# Substitutions in a minibinder against a Mucilaginibacter transposase-like protein

The target is a transposase IS200-like domain-containing protein from Mucilaginibacter.

Target sequence: MPHSYSSIWIHAIWSTKNREAILTQPLRNEVYKVINEIAVDHEIYLDCINGVEDHVHLLIRLRTDQCVSDVVKIIKGNSWEHFKKDVEKYVSWQDGFAAFSVSADNLKRVRSYIYNQEKHHKNKSFAEELKEIKAGIKSFM

Starting binder: MKFTKEDVEQALKKLRRFGPEGARNLIRQLAKEKQGDDPEALEALLERVEDMDAEELEAFVRSLEEQ

In silico complex, binder last:
């Protein structure tokens, strides 16, 4: 029913299994394409996805009838299923994820932060990044 | 800058499912993946699609398909 209005945005983050650096190019871009297709097929609004070799960031708009854990499970599970048959392109995700709400005023900043992951990680590990985001220091200034 | 048939189909699917904003987001993602060859062309493309409506975006996306 189109009678409700919502602005529910989630910055979701998760890593490869054991933080292994498996998302090299061109596999990394193929993973983004597959995840975009999964999102469309499951009516998940994926605003953007980016990452580096060991983790991904997604900006997702939730409908009022979607929950964040289900959306993440759909994406992780279906993308794993897509790649599991090809030993050379095998992609396995770490259990769990981080998710942070994003206000409408911060969407541009979070989107820009997500697009610039390679620059952010020239000198910073995933663990350091996650620590800063949890503390509220980072992407929203 | 050229998109594969798969890229174009995916962008049109997003346009139909989520409207112009959905298509623009996918176009931006795909363009950033290809930006290593010509960053000025990438920036011009990103600025151009920001103002396009659904009909303009469909025509634009189809024009980017490699032959």
């Amino acid at each position: 029913m189109p009678h409700s209005y919502s602005s529910i945005w989630i910055h979701a983050i998760w890593s490869t299994k054991n933080r292994e650096a498996i998302l090299t190019q061109p596999l990394r871009n193929e993973v983004y394409k597959v995840i975009n297709e999964i999102a469309v097929d499951h009516e998940i609004y994926l605003d953007c996805i980016n990452g580096v070799e060991d983790h991904v960031h997604l900006l997702i708009r939730l409908r009022t009838d979607q929950c964040v854990s289900d959306v993440v499970k759909i994406i992780k599970g279906n993308s794993w299923e897509h790649f599991k048959k090809d030993v050379e392109k095998y992609v396995s995700w770490q259990d769990g994820f981080a998710a942070f709400s994003v206000s409408a005023d911060n969407l541009k900043r979070v989107r820009s932060y997500i697009y610039n992951q390679e620059k952010h990680h020239k000198n910073k590990s995933f663990a350091e990044e996650l620590k800063e985001i949890k503390a509220g220091i980072k992407s929203f200034m | 800058m050229k998109f594969t048939k798969e890229d174009v189909e995916q962008a049109l699917k997003k346009l139909r499912r989520f409207g112009p904003e959905g298509a623009r987001n996918l176009i931006r993602q795909l363009a950033k993946e290809k930006q290593g060859d010509d960053p000025e062309a990438l920036e011009a493309l990103l600025e151009r699609v920001e103002d396009m409506d659904a009909e303009e975006l469909e025509a634009f996306v189809r024009s980017l398909e490699e032959q």

All structures here are computer models, and the binding effects are predicted from them rather than measured.

## Trial 1: Glu7 and Asn29

The binder gets glutamate in place of Asp7 on helix 1 and asparagine in place of Gln29 on helix 2. Asp7 forms a salt bridge with target Lys33, while Gln29 rests against target Ile49 and hydrogen-bonds to its backbone.

The effect on binding: probable impairment. No reliable pose emerges, so the starting design remains the incumbent. Asparagine may be too short to reach that backbone, though neither substitution is tested alone.

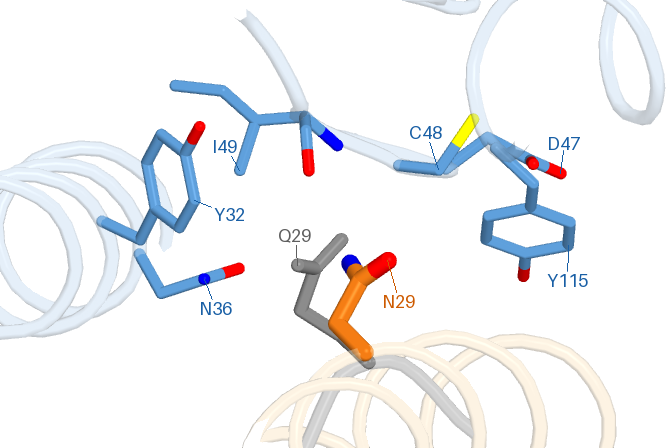
Asparagine (orange) in place of Gln29 (gray), with target residues in blue, including Cys48 and Ile49. In every panel, a dashed line is a polar contact in that particular model; the discussion ignores those that don't recur across predictions.

## Trial 2: Trp29 and Leu32

Helix 2 takes tryptophan in place of Gln29 and leucine in place of Lys32. The old residues touch target Ile49 and Tyr115, respectively.

What happens to predicted binding is that it goes down, and the incumbent stays. The complex cannot be modelled with confidence, but losing glutamine's hydrogen-bonding amide is a plausible cause.

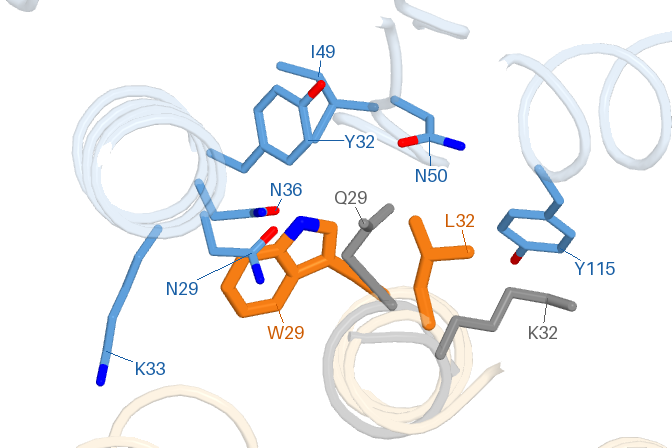
Tryptophan in place of Gln29 and leucine in place of Lys32, near target Tyr32, Ile49 and Tyr115.

## Trial 3: Lys25 and Trp29

Tryptophan in place of Gln29 now comes with lysine in place of Asn25, a helix 2 residue that hydrogen-bonds to target Tyr45 and Asp47.

The computed outcome is a loss of binding, so the pair is dropped. There is no dependable pose to inspect, though both substitutions could disrupt hydrogen bonds along the target's Tyr45 to Ile49 stretch.

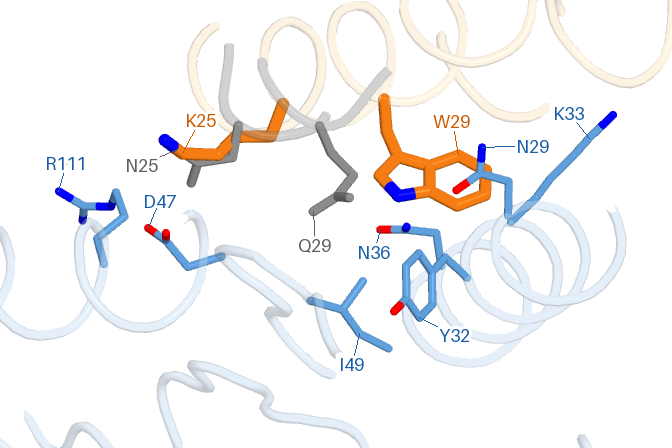
Lysine in place of Asn25 and tryptophan in place of Gln29, near target Asp47, Ile49 and Arg111.

## Trial 4: Lys17 and Phe30

This trial puts lysine in place of Arg17 on helix 1 and phenylalanine in place of Leu30 on helix 2. Arg17 hydrogen-bonds to the backbone of target Val40, and Leu30 only grazes target Lys33.

Following these substitutions, the modelled complex shows improved binding, and this design becomes the incumbent. Lys17 keeps the hydrogen bond, lies against target Val40 and Glu43, and forms a salt bridge with the latter. Phe30 settles onto target Lys33. Either could explain the gain, which comes despite binder Lys14 losing its hydrogen bond to target Asn36.

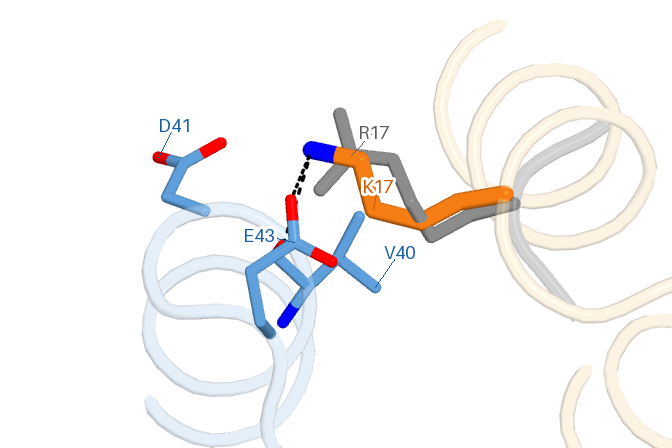
Lysine in place of Arg17, near target Val40, Asp41 and Glu43.

## Trial 5: Tyr28 and Glu39

Next come tyrosine in place of Arg28 on helix 2 and glutamate in place of Pro39 on helix 3. Arg28 leans on target Tyr115, close to the like-charged target Arg111. Pro39 makes no lasting contact.

The effect on binding: probable wash, so the incumbent holds. Tyr28 still meets target Tyr115 without the repulsion, and Glu39 pairs with target Lys119. Losses elsewhere may cancel those benefits, including the hydrogen bond from binder Asn25 to target Tyr45.

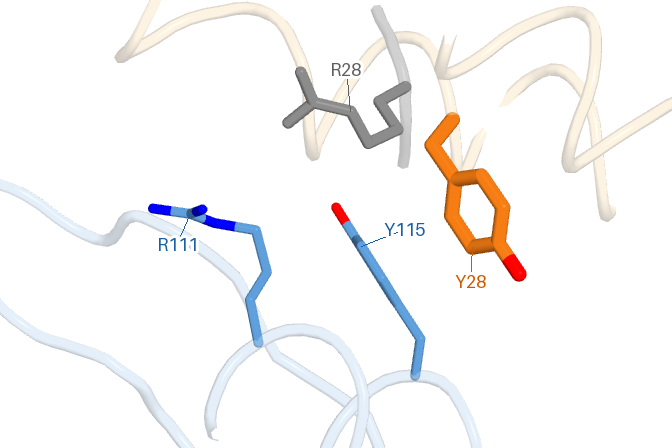
Tyrosine in place of Arg28, near target Arg111 and Tyr115.

## Trial 6: Met17 and Tyr18

Helix 1 takes methionine in place of Lys17 and tyrosine in place of Phe18. Lys17 contacts target Val40 and Glu43, while Phe18 nestles against Val40 and the target loop of Glu43, Ile44 and Tyr45.

Predicted binding goes down sharply, and neither is kept. No trustworthy pose results. Methionine cannot form a salt bridge, and tyrosine's hydroxyl may be hard to accommodate against the loop.

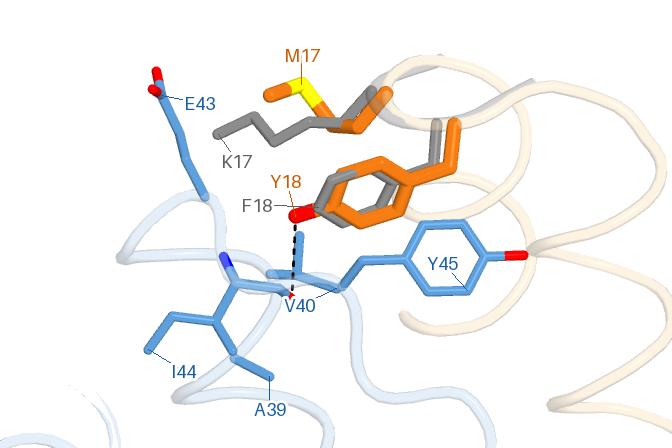
Methionine in place of Lys17 and tyrosine in place of Phe18, near target Val40, Glu43 and Tyr45.

## Trial 7: Gly13 and Phe26

Here we have glycine in place of Lys13 on helix 1 and phenylalanine in place of Leu26 on helix 2. Lys13 touches target Val40 and forms a salt bridge with target Asp41. Leu26 meets target Asn36.

The expected outcome is a loss of binding, leaving the incumbent unchanged. The binder's placement is uncertain, but glycine removes a charge pair and tends to destabilize helices, so it is a reasonable suspect.

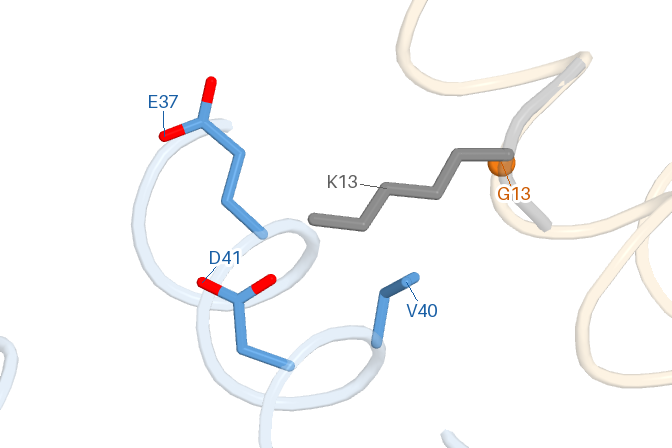
Glycine in place of Lys13, near target Glu37, Val40 and Asp41.

## Trial 8: Phe29 and Asp33

Helix 2 receives phenylalanine in place of Gln29, the partner of target Ile49, and aspartate in place of Glu33, which rests on target Asn29.

With this pair, the modelled complex shows impaired binding, and the incumbent stands. Phe29 contacts target Tyr32, Lys33 and Ile49, and Asp33 hydrogen-bonds to target Asn29. These contacts apparently fail to repay the lost hydrogen bond to the target's Ile49 backbone.

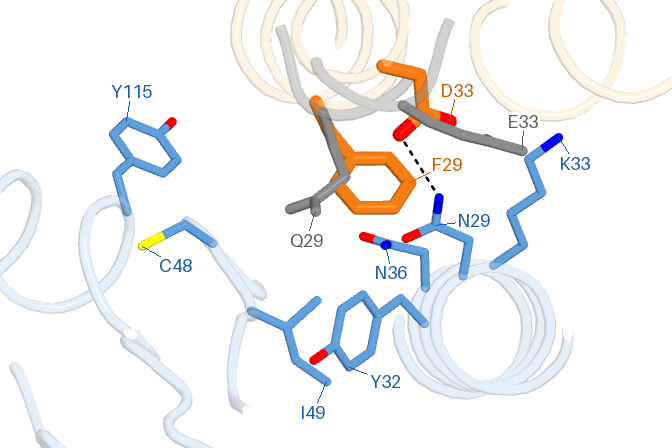
Phenylalanine in place of Gln29 and aspartate in place of Glu33, near target Asn29, Tyr32 and Ile49.

## Trial 9: Asn10 and Met22

The substitutions are asparagine in place of Gln10 on helix 1 and methionine in place of Gly22 on helix 2. Gln10 hydrogen-bonds to the target's Lys33 backbone and lies against its Asn36 and Glu37. Gly22 just brushes target Tyr45.

The effect on binding: probable impairment, and a large one. Both are discarded. With no credible pose, one can only guess that asparagine falls short or methionine crowds the target loop.

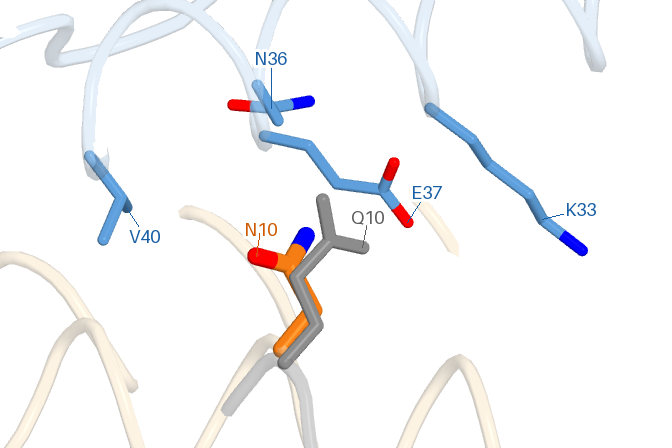
Asparagine in place of Gln10, near target Lys33, Asn36 and Glu37.

## Trial 10: Leu10 and Phe26

This time it is leucine in place of Gln10, with phenylalanine in place of Leu26. Both old residues touch target Asn36, and Gln10 also bonds to the target's Lys33 backbone.

What happens to predicted binding is that it goes up greatly, making this the incumbent. Leu10 lies against target Asn36 and Glu37, while Phe26 has no consistent target contact. Binder Lys14 regains its hydrogen bond to target Asn36, and binder Asn25 trades its bond to target Asp47 for one to the target's Leu46 backbone. Leucine's nonpolar surface may suit the target helix, and Phe26 could help indirectly, so the credit cannot be assigned.

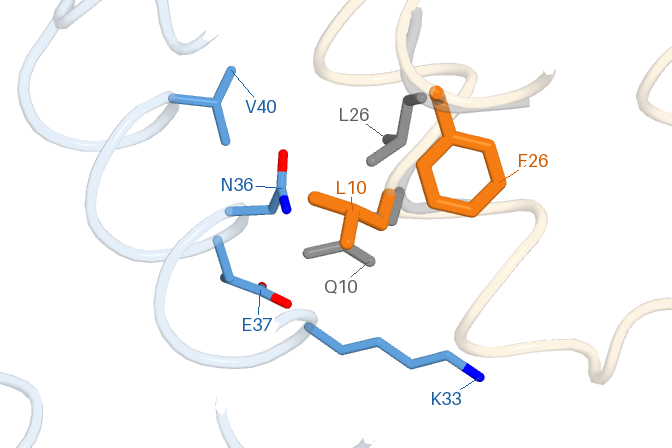
Leucine in place of Gln10 and phenylalanine in place of Leu26, with target Asn36, Glu37 and Val40.

## Trial 11: Ile18 and Glu28

The binder gets isoleucine in place of Phe18, which covers the target's Glu43 to Tyr45 loop, and glutamate in place of Arg28, which now touches target Arg111 and Tyr115.

The computed outcome is a heavy loss of binding, so the incumbent stays. No pose is convincing. Glutamate ought to suit a neighboring arginine, which points tentatively to the missing aromatic ring.

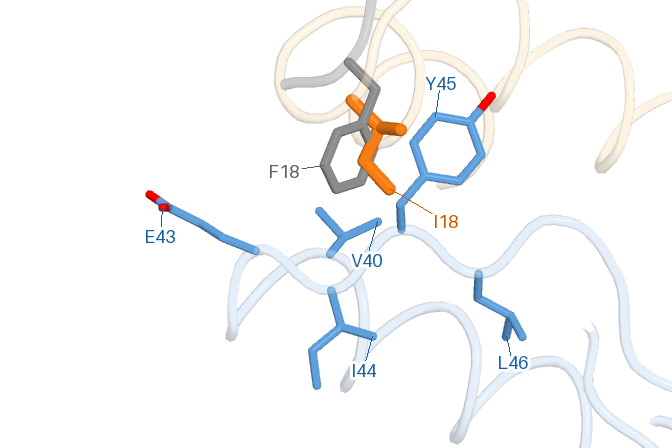
Isoleucine in place of Phe18, near target Val40, Glu43, Ile44 and Tyr45.

## Trial 12: Glu7 and Arg32

Glutamate in place of Asp7 returns, alongside arginine in place of Lys32. Asp7 pairs with target Lys33, and Lys32 by now scarcely reaches target Tyr115.

Following these substitutions, the modelled complex shows improved binding, and both enter the incumbent. Glu7 keeps the salt bridge and also lies along target Lys33. Arg32 rests on target Tyr115 and hydrogen-bonds to its backbone. Extra reach with the same charge may help at either site, and the result suggests that Asn29 was the binder's problem in trial 1.

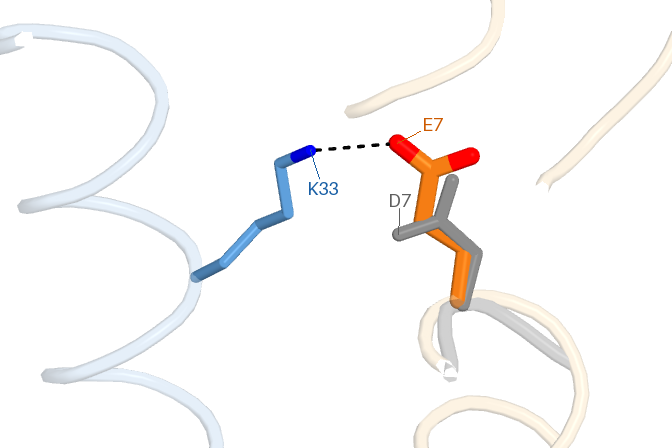
Glutamate in place of Asp7, near target Lys33.

## Trial 13: Pro10 and Arg33

This trial puts proline in place of Leu10, which contacts target Asn36 and Glu37, and arginine in place of Glu33, which hydrogen-bonds to target Asn29.

The effect on binding: probable severe impairment. Neither is retained, and the new contacts cannot be reliably modelled. Proline likely distorts helix 1, though the charge reversal could also contribute.

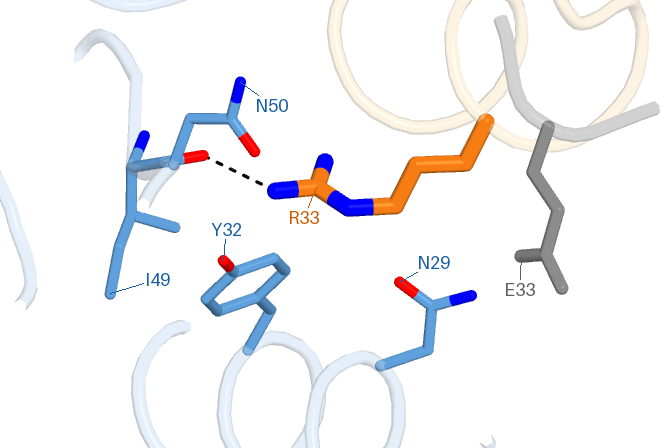
Arginine in place of Glu33, near target Asn29, Tyr32 and Ile49.

## Trial 14: Pro25 and Leu27

Helix 2 takes proline in place of Asn25 and leucine in place of Ile27. Asn25 hydrogen-bonds to the target's Tyr45 and Leu46 backbone and touches its Asp47. Ile27 has no stable target contact.

Predicted binding goes down steeply, and the incumbent holds. Pro25 still meets target Asp47 but loses the hydrogen bonds, while Leu27 stays off the interface. Binder Lys14 also loses its bond to target Leu46. Missing bonds and helix strain are the likely causes.

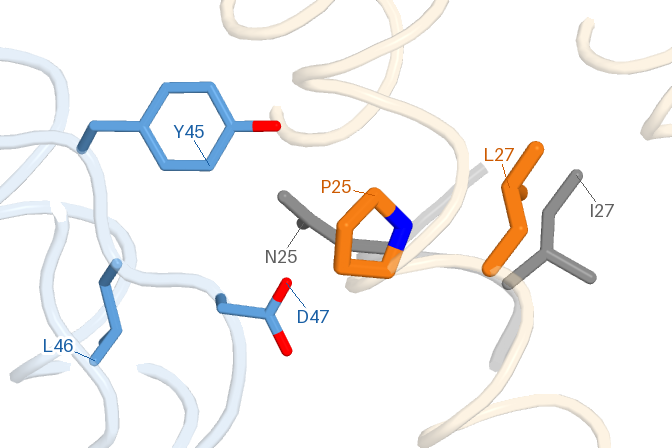
Proline in place of Asn25 and leucine in place of Ile27, with target Tyr45, Leu46 and Asp47.

## Trial 15: Arg25 and Phe32

Now comes arginine in place of Asn25, with phenylalanine in place of Arg32. The old residues hydrogen-bond to the target backbone at Leu46 and Tyr115, respectively.

The expected outcome is a large loss of binding, so both are dropped. Arg25 forms a salt bridge with target Asp47 but approaches the positive target Arg111. Phe32 contacts target Asn50 and Tyr115. Neither keeps its predecessor's hydrogen bonding, which may matter more than the added contacts.

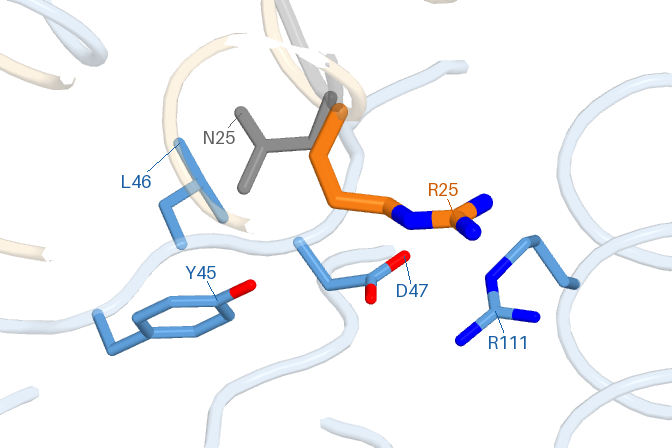
Arginine in place of Asn25, near target Tyr45, Asp47 and Arg111.

## Trial 16: His24 and Pro25

Histidine in place of Arg24, a helix 2 residue without a regular target partner, accompanies proline in place of Asn25, which bonds to target Tyr45 and Leu46.

Afterward, the modelled complex shows badly impaired binding, and the incumbent remains. His24 finds no partner either, and Pro25 touches target Tyr45 and Asp47 without hydrogen bonding. The resemblance to trial 14 implicates proline.

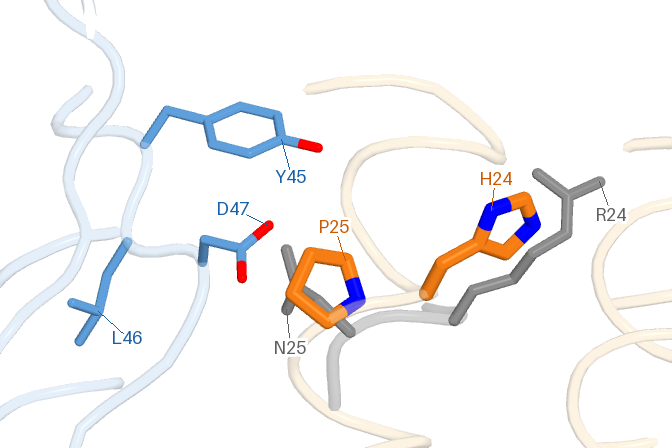
Histidine in place of Arg24 and proline in place of Asn25, with target Tyr45, Leu46 and Asp47.

## Trial 17: Met17 and Gln30

The binder gets methionine in place of Lys17 and glutamine in place of Phe30. In this incumbent, Lys17 touches only target Val40, while Phe30 spreads over target Tyr32, Lys33 and Asn36.

The effect on binding: probable impairment, so neither is adopted. Met17 contacts target Val40 and Glu43, but Gln30 merely skims target Lys33. Lost aromatic packing seems the likelier cause, although methionine is not cleared.

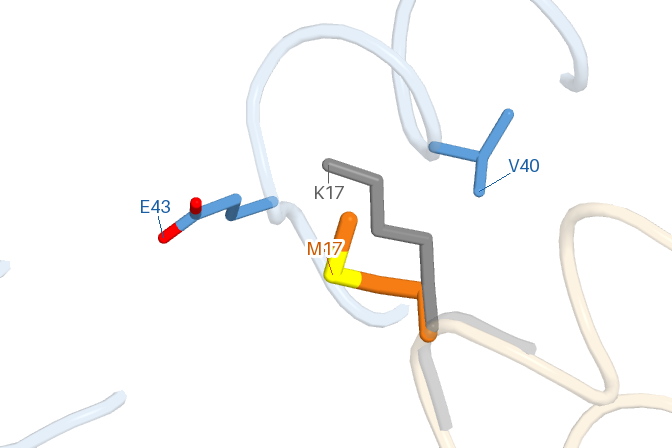
Methionine in place of Lys17, near target Val40 and Glu43.

## The best design and what this target wants

The best design is the incumbent from trial 12, predicted to bind far better than the start. It carries Glu7, Leu10, Lys17, Phe26, Phe30 and Arg32.

Final binder: MKFTKEEVELALKKLRKFGPEGARNFIRQFAREKQGDDPEALEALLERVEDMDAEELEAFVRSLEEQ

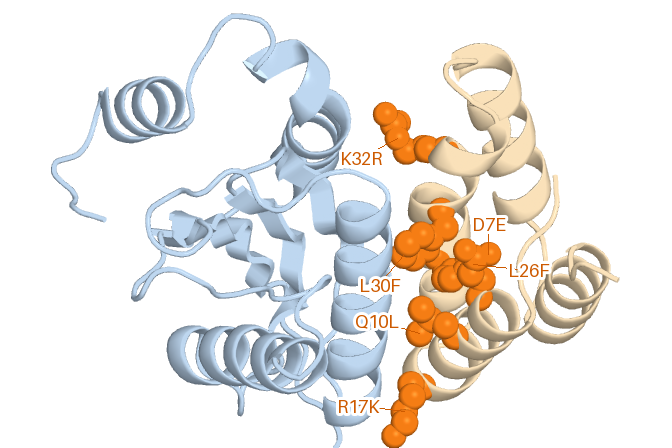
The whole final complex, with the target pale blue, the binder pale orange and side chains that differ from the start as orange spheres.

On binder helix 1, the predictions favor glutamate at 7 for target Lys33, leucine at 10 against target Asn36 and Glu37, and lysine at 13 for target Glu37 and Asp41. They also favor lysine at 17 beside target Val40 and phenylalanine at 18 against the adjoining loop. Binder Lys14, never varied, hydrogen-bonds to target Asn36 and Leu46.

On helix 2, they favor side chains that hydrogen-bond to the target backbone: Asn25 to target Leu46, Gln29 to target Ile49 and Arg32 to target Tyr115. Binder Phe30 supplies aromatic packing, Glu33 bonds to target Asn29, and position 28 appears to accept arginine or tyrosine against target Tyr115.

Because substitutions come in pairs, individual preferences are inferences. Still, the predictions argue against putting proline or glycine at helical contact positions, adding bulk at binder position 22, replacing binder Phe18 or Phe30, and trading hydrogen bonds to the target backbone for aromatic packing or a new salt bridge.